# Editing an antibody against a MIP18 family-like protein

Our target is a MIP18 family-like domain-containing protein from Pseudomonadota. The site we are looking at spans a helix, neighbouring strands and loops, and the amino-terminal tail.

The target's sequence is: MIRAEAMSEPENATVCDSIRDALRMIIDPELGRNIVDLGLIYDVSVEDGGIAHVTMTTTTKGCPASEYLKEAVRNCVWYVPGVEYAEVRLTYEPAWTPDMMAG

We start from this antibody Fv: VH: EVQLVESGGGLVQPGGSLRLSCAASGFTLGDYRIHWVRQAPGKGLEWVAYILPPKDRLSYADSVKGRFTISADTSKNTAYLQMNSLRAEDTAVYYCARLPDYGPHPEDLESNYWGQGTLVTVSS VL: DIQMTQSPSSLSASVGDRVTITCRASQSTYYGLAWYQQKPGKAPKLLIYSDDKLKSGVPSRFSGSRSGTDFTLTISSLQPEDFATYYCQQYGSYGRVTFGQGTKVEIK

Here is the predicted structure of the unmutated complex.
């Protein structure tokens, strides 16, 4: 672990990959599978300065699980090395369908 | 109740050393970015350093780099500022603080916790 | 590092006046700006975070705004307890912090 003000910035593409890997730890409570494999993560990008943007959806619009998942994503992404701030946007455009699942 | 209490200030000669302590209560210090901010008498606020234990990160203002060392002992819930090679311009009240921050929870954005400060006087 | 140029350095005003204080960042920032009030012998008190969000418990006469790299704190109707020094605070990359030089608001 490097502890210095001169710490180099990680490459944004590497940080995006690390974000997706970390998000596989989050399990959708309705379907019991991780949210990446379910296709609930529509986009991940990282701006210079470590600002991560995650666009996500849920299988059911407007339920209490939606806010739980959004908060879980924000927390998970913040702890990824190279992330200084996590912006998470919840959208239903397009609405999720089972065809979005991996495999 | 979140509290930060600074200690360790005093009178020291130029070239001397002091270690400041920032004892935290009401929260786990090792989960947050902890800043040192100083204010010379009659002057403005100057950021000095931070430590962010969850990411093994720290940073220093250019004016203190190489002379000051920030650290934390999470088992004692305390942060430290070791100040070496002190100069007259280091004379200030030193605060430890949790400032607005981009942590994992929305409430981190409005963090505002400061100690009452500890005075360091560097004088012949 | 981002330089914050705060103006004016001081001003004299009467109770009821509208007061405007500005900070300018030397370059674009990715993070929101905070405004603090400080009275003699006290630690700074957060007023505004994320450019324009009012800290809980702060009176609504305080407001913040942003236009590009220019940031403004406005007090719509100055009260006796508002005579203090005000600072802006900005994050740069990786959590480094810069404060403005301060604006002392004095009773006329």
């Amino acid at each position: 672990m490097i502890r210095a003000e001169a710490m180099s910035e990680p490459e944004n593409a590497t940080v995006c990959d690390s974000i997706r890997d970390a998000l596989r730890m989050i399990i959708d409570p309705e379907l019991g599978r991780n949210i990446v494999d379910l296709g609930l993560i529509y986009d991940v990008s990282v701006e210079d300065g470590g600002i991560a943007h995650v666009t996500m959806t849920t299988t059911t619009k407007g339920c209490p699980a939606s806010e739980y998942l959004k908060e879980a994503v924000r927390n998970c992404v913040w702890y990824v090395p190279g992330v200084e701030y996590a912006e998470v946007r919840l959208t239903y455009e397009p609405a999720w369908t089972p065809d979005m699942m991996a495999g | 109740e979140v509290q930060l209490v600074e200690s360790g200030g005093g009178l020291v000669q130029p070239g001397g050393s002091l270690r400041l302590s920032c004892a935290a209560s009401g929260f786990t210090l090792g989960d947050y970015r902890i800043h040192w901010v100083r204010q010379a008498p009659g002057k403005g606020l100057e950021w000095v350093a931070y430590i962010l234990p969850p990411k093994d990160r720290l940073s220093y203002a250019d004016s203190v780099k190489g002379r000051f060392t920030i650290s934390a002992d999470t088992s004692k819930n305390t942060a430290y500022l070791q100040m070496n090679s002190l100069r007259a311009e280091d004379t200030a009240v030193y605060y430890c603080a949790r400032l607005p921050d981009y942590g994992p929870h929305p409430e981190d954005l409005e963090s505002n916790y400061w100690g009452q400060g500890t005075l360091v006087t560097v004088s012949s | 590092d981002i330089q914050m140029t705060q103006s004016p350095s001081s001003l004299s005003a009467s109770v009821g006046d509208r007061v405007t204080i500005t900070c300018r960042a030397s370059q674009s920032t990715y993070y929101g700006l905070a405004w603090y009030q400080q009275k003699p012998g006290k630690a700074p008190k957060l007023l505004i975070y994320s450019d324009d969000k009012l800290k809980s418990g702060v009176p609504s006469r305080f407001s913040g705004s942003r236009s590009g790299t220019d940031f403004t704190l406005t007090i719509s109707s100055l009260q006796p307890e508002d005579f203090a020094t005000y600072y802006c605070q900005q994050y740069g990359s990786y959590g480094r912090v810069t404060f403005g030089q301060g604006t002392k608001v004095e009773i006329k």

Residues are numbered sequentially along each chain. Antibody residues are marked heavy or light, and all others belong to the target. Every structure here is computed, and every effect on binding is a model's judgement of the interface, never a measurement.

At the outset, heavy Leu52, Lys55 and Pro104 gather around the target's Trp78, while heavy Arg33 and Arg57 form salt bridges with Glu84. Heavy Tyr102 rests against Tyr85, and light Tyr30 and Tyr31 against Ile51. We compare each mutant with the parent sequence, meaning the best design so far.

## Valine at heavy 104, tryptophan at heavy 109

With valine in place of heavy Pro104 and tryptophan in place of heavy Leu109, the mutant ranks lower. In the parent sequence, the proline lies against Asn75 and Trp78, and the leucine only grazes Tyr85. The mutant cannot be placed reliably. Losing proline's rigidity or adding bulk could each disturb CDR-H3.

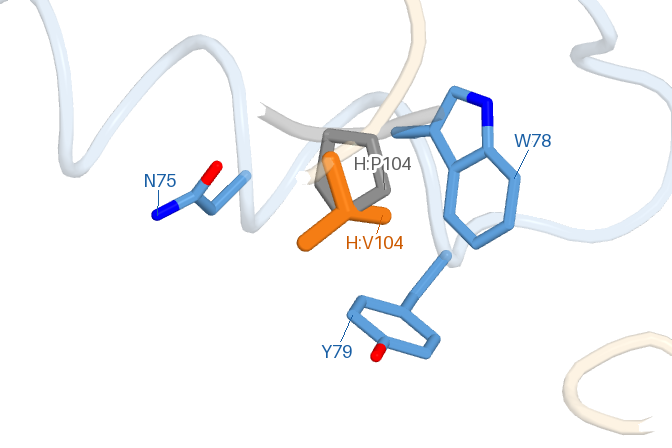
Valine at heavy 104 is shown near Asn75, Trp78 and Tyr79, with the old side chain gray, the new one orange and target residues blue. These views use one predicted model apiece and draw its polar contacts as dashes; the text goes by what most predictions agree on, which may be fewer bonds.

## Glutamate at heavy 57

Glutamate in place of heavy Arg57 is predicted to be damaging. The arginine pairs with Glu84, and the mutant has no dependable pose. Facing one carboxylate with another probably turns attraction into repulsion.

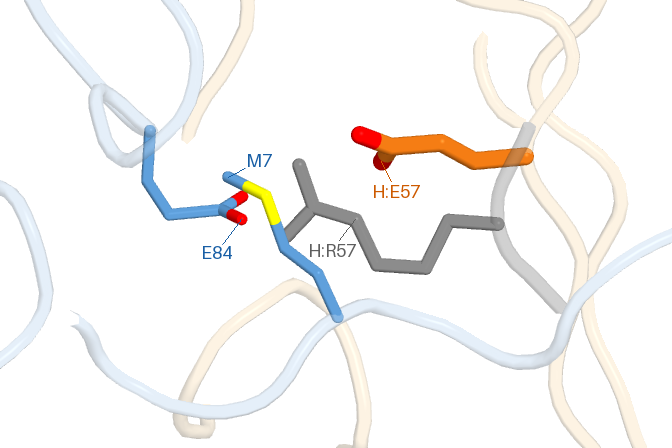
Glutamate at heavy 57 is drawn with the target's Met7 and Glu84.

## Threonine at heavy 53, serine at light 30

Threonine in place of heavy Pro53, with serine in place of light Tyr30, is predicted to be advantageous. Position 53 has no consistent contact before or after. The tyrosine lies against Asp48 and Ile51, whereas serine just brushes Glu47 and Ile51.

Nearby, heavy Asp56 gains a salt bridge with Arg3. Heavy Gly103 and Pro104 gain backbone hydrogen bonds to the helix, while heavy Lys55 and Tyr102 give up bonds to Val80 and Trp78. The loops may be settling differently, though we cannot credit either edit alone. Both enter the parent sequence.

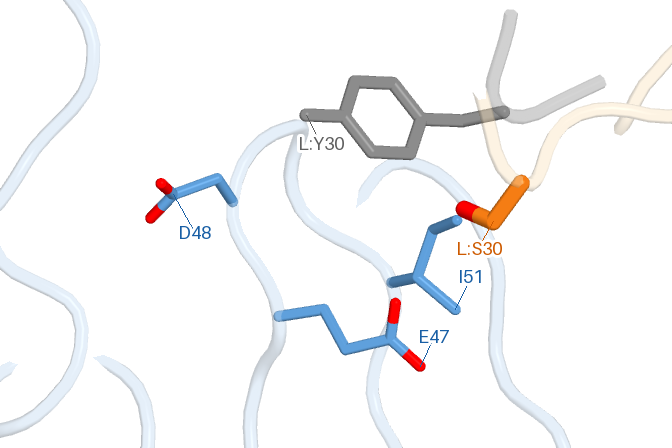
Serine at light 30 appears with Glu47, Asp48 and Ile51.

## Arginine at heavy 56

Arginine in place of heavy Asp56 is predicted to be tolerated, with about the same ranking. The salt bridge to Arg3 goes, and the arginine only skims the target's tail. Heavy Lys65 loses its bridge to Glu5, while heavy Lys55 regains its bond to Val80. We keep aspartate.

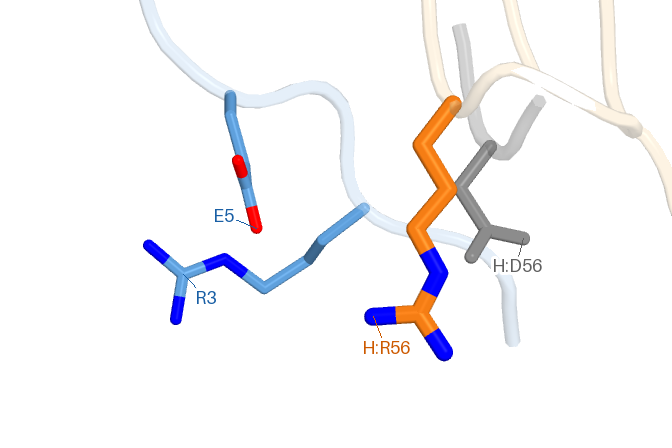
Arginine at heavy 56 is shown beside Arg3 and Glu5.

## Glycine at heavy 56

Glycine in place of heavy Asp56 leaves predicted binding essentially unchanged. The position loses touch with the target, and the heavy Lys65 bridge disappears again. Since reversing and removing the charge are both tolerated, these bridges to the tail probably contribute little. The parent sequence stands.

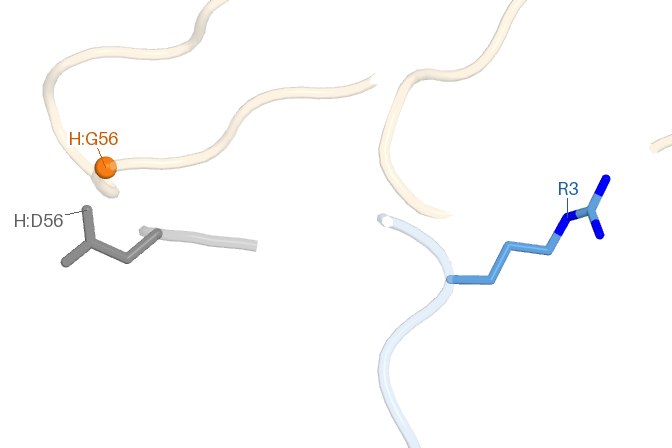
Glycine at heavy 56 is drawn with Arg3.

## Tyrosine at heavy 52, isoleucine at heavy 57

Put tyrosine in place of heavy Leu52 and isoleucine in place of heavy Arg57, and predicted binding is much weaker. Before, leucine touches Trp78, and arginine touches Ala6 and pairs with Glu84. Afterwards the pose is uncertain. Tyrosine may crowd the tryptophan, and isoleucine offers a carboxylate no polar partner.

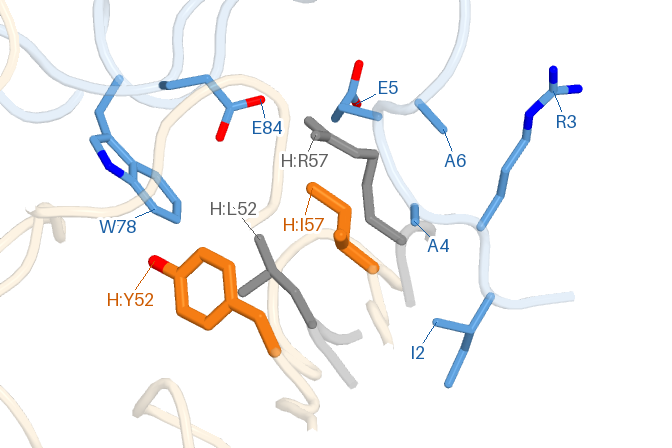
Tyrosine at heavy 52 and isoleucine at heavy 57 appear with Trp78, Glu84 and the tail from Ile2 to Ala6.

## Aspartate at heavy 54, histidine at light 94

For aspartate in place of heavy Pro54 and histidine in place of light Tyr94, the predicted effect is negative. The proline rests on Trp78, while the tyrosine hydrogen-bonds to Glu9 and contacts Gly49 and Glu84. No trustworthy pose emerges. Aspartate may sit poorly against an aromatic ring, and the shorter histidine may miss Glu9.

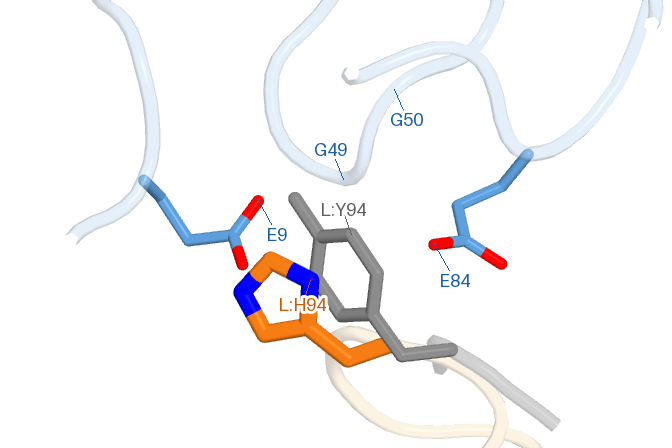
Histidine at light 94 is shown with Glu9, Gly49, Gly50 and Glu84.

## Glutamate at heavy 106

Glutamate in place of heavy Pro106 ranks higher. The proline sits against Arg74, which the glutamate scarcely reaches. Meanwhile, heavy Asp56 loses its salt bridge and heavy Gly103 its bond to Trp78. The contacts do not explain the gain, although a negative charge near Arg74 could help at a distance. This edit joins the parent sequence.

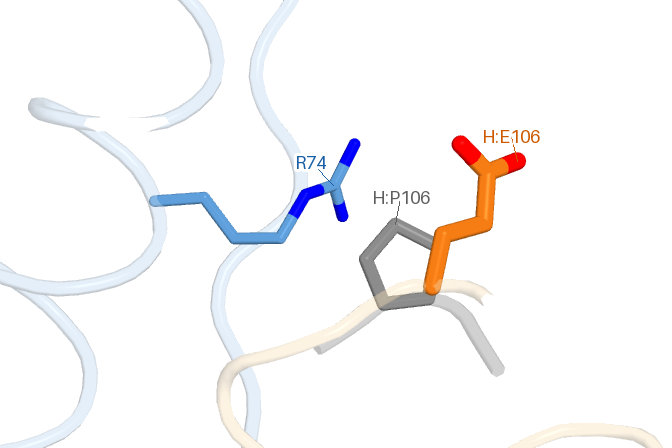
Glutamate at heavy 106 is drawn beside Arg74.

## Arginine at heavy 54, isoleucine at heavy 102

With arginine in place of heavy Pro54 and isoleucine in place of heavy Tyr102, we expect a far weaker binder. Position 54 trades its contact with Trp78 for packing and a hydrogen bond with Tyr79. Isoleucine keeps the backbone bond that tyrosine makes to Trp78 in this parent sequence, and touches Glu84 as well as Tyr85. The contacts give no clear reason for the drop, though the lost rings may matter.

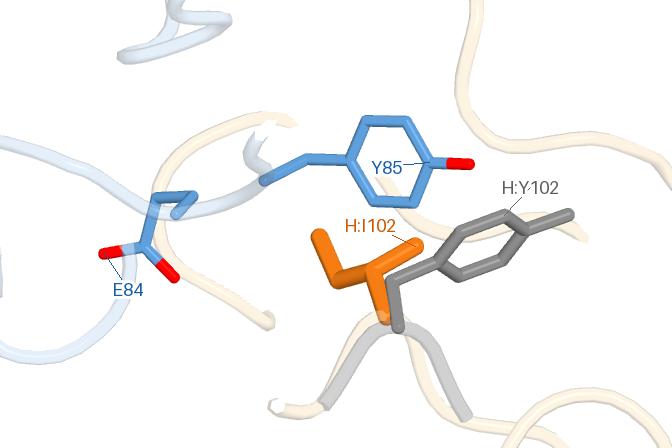
Isoleucine at heavy 102 appears with Glu84 and Tyr85.

## Tyrosine at heavy 57, tryptophan at heavy 102, histidine at light 94

Tyrosine in place of heavy Arg57, tryptophan in place of heavy Tyr102 and histidine in place of light Tyr94 together rank far lower. The original residues engage Glu84, Tyr85 and Glu9, respectively, and the model cannot dock the mutant with confidence. The new rings may fit poorly, but we cannot apportion the loss.

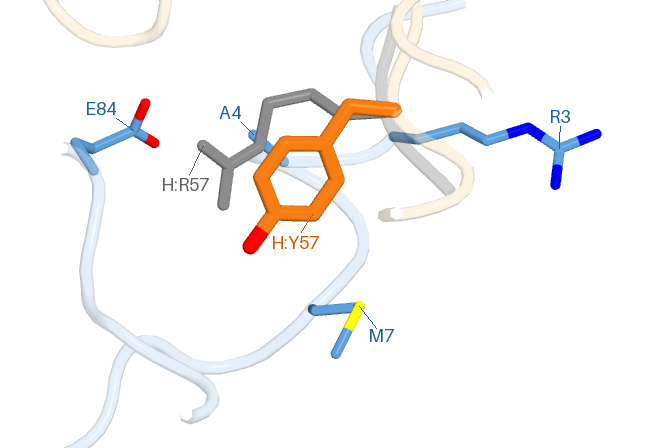
Tyrosine at heavy 57 is shown with Arg3, Ala4, Met7 and Glu84.

## Glycine at heavy 57

Glycine in place of heavy Arg57 is predicted to be severely damaging. The partner for Glu84 is gone, and the pose becomes unreliable. Glycine adds neither bulk nor repulsion, so the likely cause is the missing polar contact, or a looser loop.

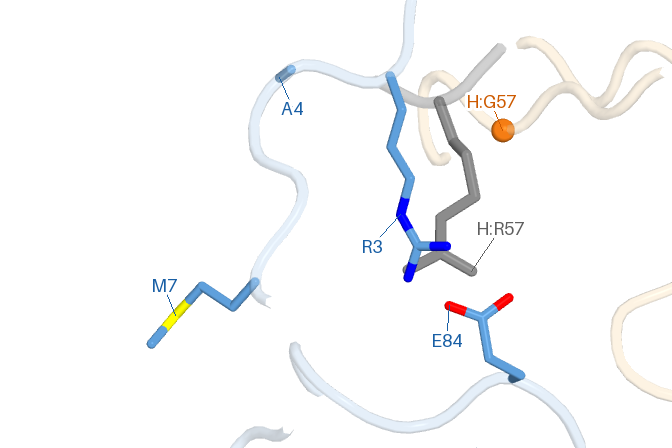
Glycine at heavy 57 is drawn with Arg3, Ala4, Met7 and Glu84.

## Alanine at heavy 33, asparagine at heavy 59, arginine at heavy 102

Next come alanine in place of heavy Arg33, asparagine in place of heavy Ser59 and arginine in place of heavy Tyr102, and predicted binding is weaker. Positions 33 and 59 lose their faint contacts with Glu84 and Glu5. The new arginine still meets Tyr85 but lacks the backbone bond to Trp78. Light Ser30 also loses a hydrogen bond to Glu47, and heavy Glu106 approaches the like-charged Glu67. Several small losses may be adding up.

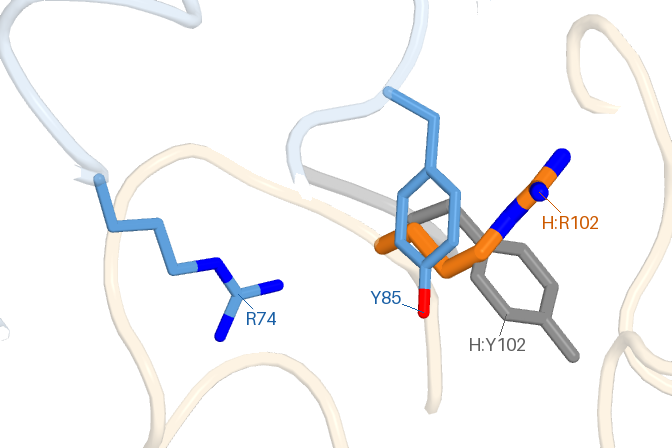
Arginine at heavy 102 appears with Arg74 and Tyr85.

## Isoleucine at heavy 54, arginine at heavy 102, phenylalanine at heavy 105

The mutant with isoleucine in place of heavy Pro54, arginine in place of heavy Tyr102 and phenylalanine in place of heavy His105 ranks lower. The pose shifts, with isoleucine still against Trp78 and phenylalanine, like histidine, only grazing the helix. Arginine stays on Tyr85 and trades the Trp78 bond for a backbone bond with Ala86 and a salt bridge with Glu87. The contacts leave the decline unexplained, a reminder that new bonds need not improve a prediction.

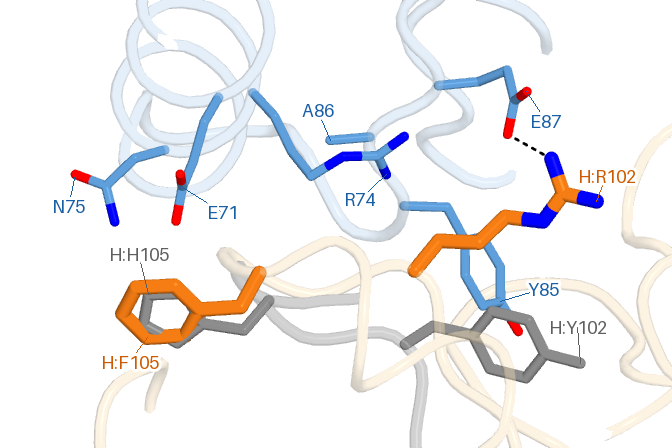
Arginine at heavy 102 and phenylalanine at heavy 105 are shown with Glu71, Arg74, Asn75, Tyr85, Ala86 and Glu87.

## Lysine at heavy 58

Lysine in place of heavy Leu58 ranks about level with the parent sequence. Leucine touches Ala4, whereas lysine finds no lasting partner. Again the tail seems to matter little, and we keep leucine.

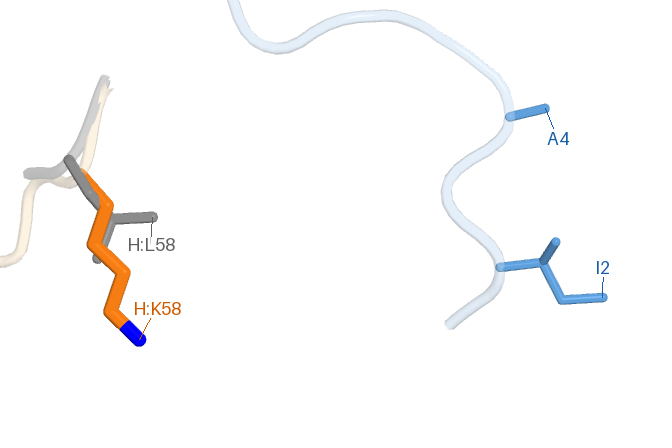
Lysine at heavy 58 is drawn with Ile2 and Ala4.

## Leucine at heavy 59, isoleucine at heavy 102, glutamate at light 94

The predicted effect of leucine in place of heavy Ser59, isoleucine in place of heavy Tyr102 and glutamate in place of light Tyr94 is strongly negative. The serine only brushes Glu5, but the tyrosines lie against Tyr85 and between Glu9 and Glu84, respectively. No convincing pose results. Adding an acid among those glutamates is one plausible cause.

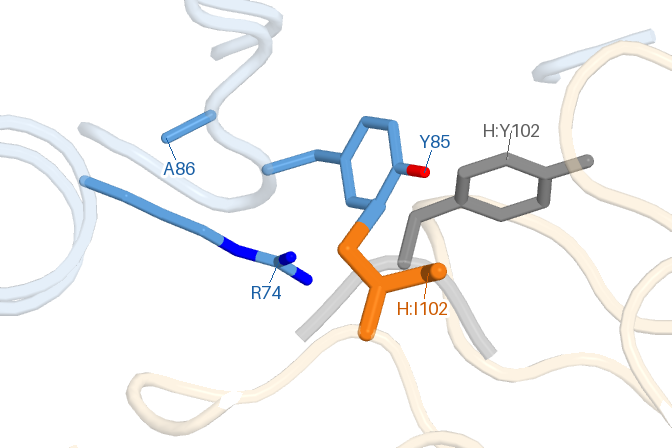
Isoleucine at heavy 102 appears with Arg74, Tyr85 and Ala86.

## Serine at heavy 57, phenylalanine at light 31, arginine at light 91

With serine in place of heavy Arg57, phenylalanine in place of light Tyr31 and arginine in place of light Tyr91, we expect a far stronger binder. The pose shifts. Serine hydrogen-bonds to Glu84, so this position can engage it without a positive charge. Phenylalanine keeps Ile51 and also reaches Tyr85, as does the new arginine, where light Tyr91 had no regular contact.

Heavy Arg33 now leans on Tyr85 too and bonds to the Glu84 backbone. Heavy Tyr102 pairs its backbone with Ala86, while heavy Pro54 leaves Trp78. Enclosing Tyr85 with aromatic rings and flat guanidinium groups plausibly drives the gain, though no single edit can claim it. All three enter the parent sequence.

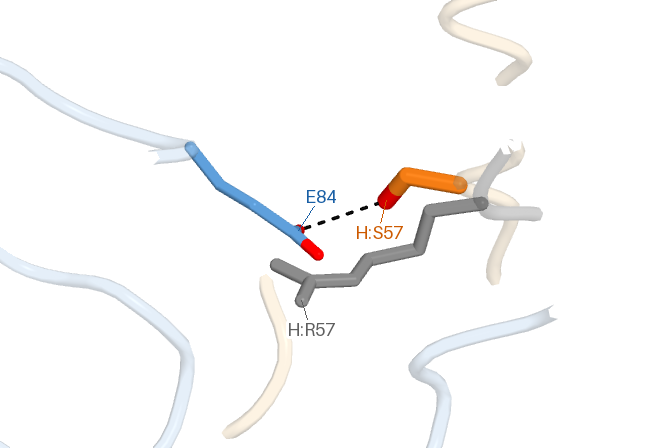
Serine at heavy 57 is shown with Glu84, with the old binder laid onto the new pose.

## Threonine at light 31

Threonine in place of light Phe31 ranks much lower. The ring spans Ile51 and Tyr85, but threonine makes only glancing contact with Ile51 and Glu87. Farther off, heavy Glu106 loses a salt bridge that it makes with Arg74 in this parent sequence. This single edit suggests that the patch needs a broad hydrophobic surface.

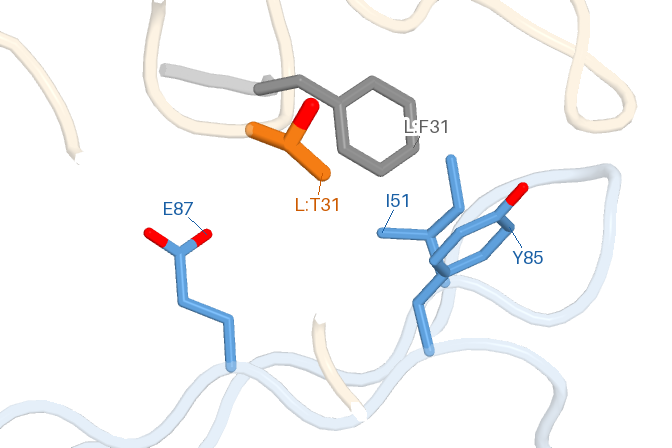
Threonine at light 31 is drawn with Ile51, Tyr85 and Glu87.

## Threonine at heavy 58, prolines at heavy 106 and light 91

Threonine in place of heavy Leu58, proline in place of heavy Glu106 and proline in place of light Arg91 make predicted binding far weaker. Position 58 loses Ile2, and position 91 nearly loses Tyr85. At 106, salt bridges with Lys70 and Arg74 give way to simple contact with Glu71, which also loses its hydrogen bond to heavy His105. The grip on both helix and strand probably suffers.

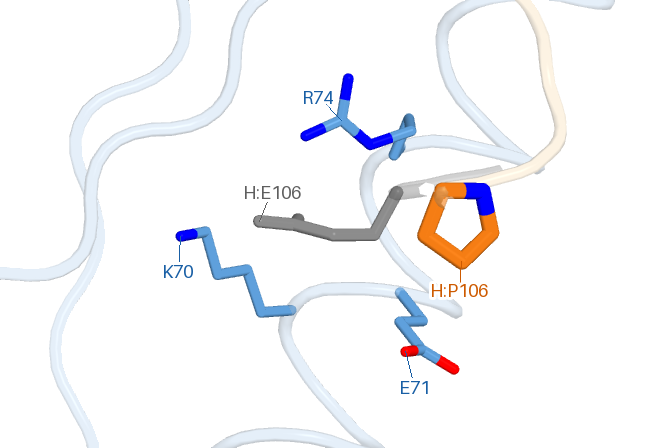
Proline at heavy 106 appears with Lys70, Glu71 and Arg74.

## What this target wants from a binder

The best design carries heavy Thr53, Ser57 and Glu106 with light Ser30, Phe31 and Arg91. It ranks far above the start, with a confidently predicted interface.

Its sequence is: VH: EVQLVESGGGLVQPGGSLRLSCAASGFTLGDYRIHWVRQAPGKGLEWVAYILTPKDSLSYADSVKGRFTISADTSKNTAYLQMNSLRAEDTAVYYCARLPDYGPHEEDLESNYWGQGTLVTVSS VL: DIQMTQSPSSLSASVGDRVTITCRASQSTSFGLAWYQQKPGKAPKLLIYSDDKLKSGVPSRFSGSRSGTDFTLTISSLQPEDFATYYCQQRGSYGRVTFGQGTKVEIK

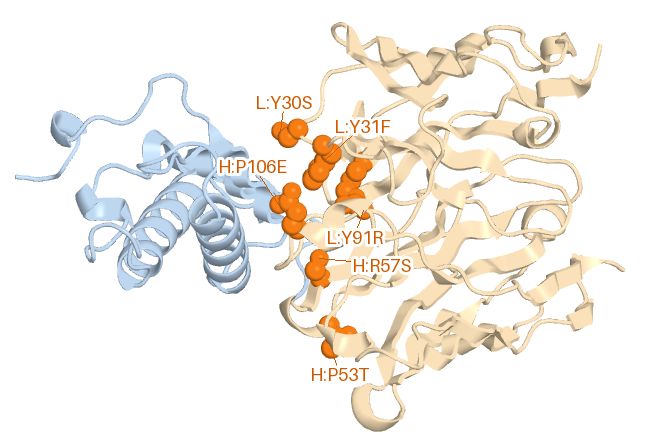
The whole final complex has the target in pale blue, the binder in pale orange and side chains that differ from the start as orange spheres.

The predictions favor surrounding the target's Tyr85 with broad, flat side chains: heavy Arg33 and Tyr102, and light Phe31 and Arg91. An aromatic ring at light 31, also covering Ile51, has the most direct support. Glu84 appears to want a well-placed hydrogen-bond donor at heavy 57, which is arginine in the earlier pose and serine in the final one.

Along the helix, the modelled interface holds Trp78 with heavy Leu52, Lys55 and Pro104, and the predictions favor glutamate at heavy 106, facing Lys70 and Arg74. Contacts from heavy 56 and 58 to the tail look dispensable.

The predictions argue against glutamate or glycine at heavy 57 and threonine at light 31. Every mutant replacing heavy Pro54, heavy Tyr102 or light Tyr94 also ranks lower, but always alongside other edits, so keeping those residues is the more tentative advice.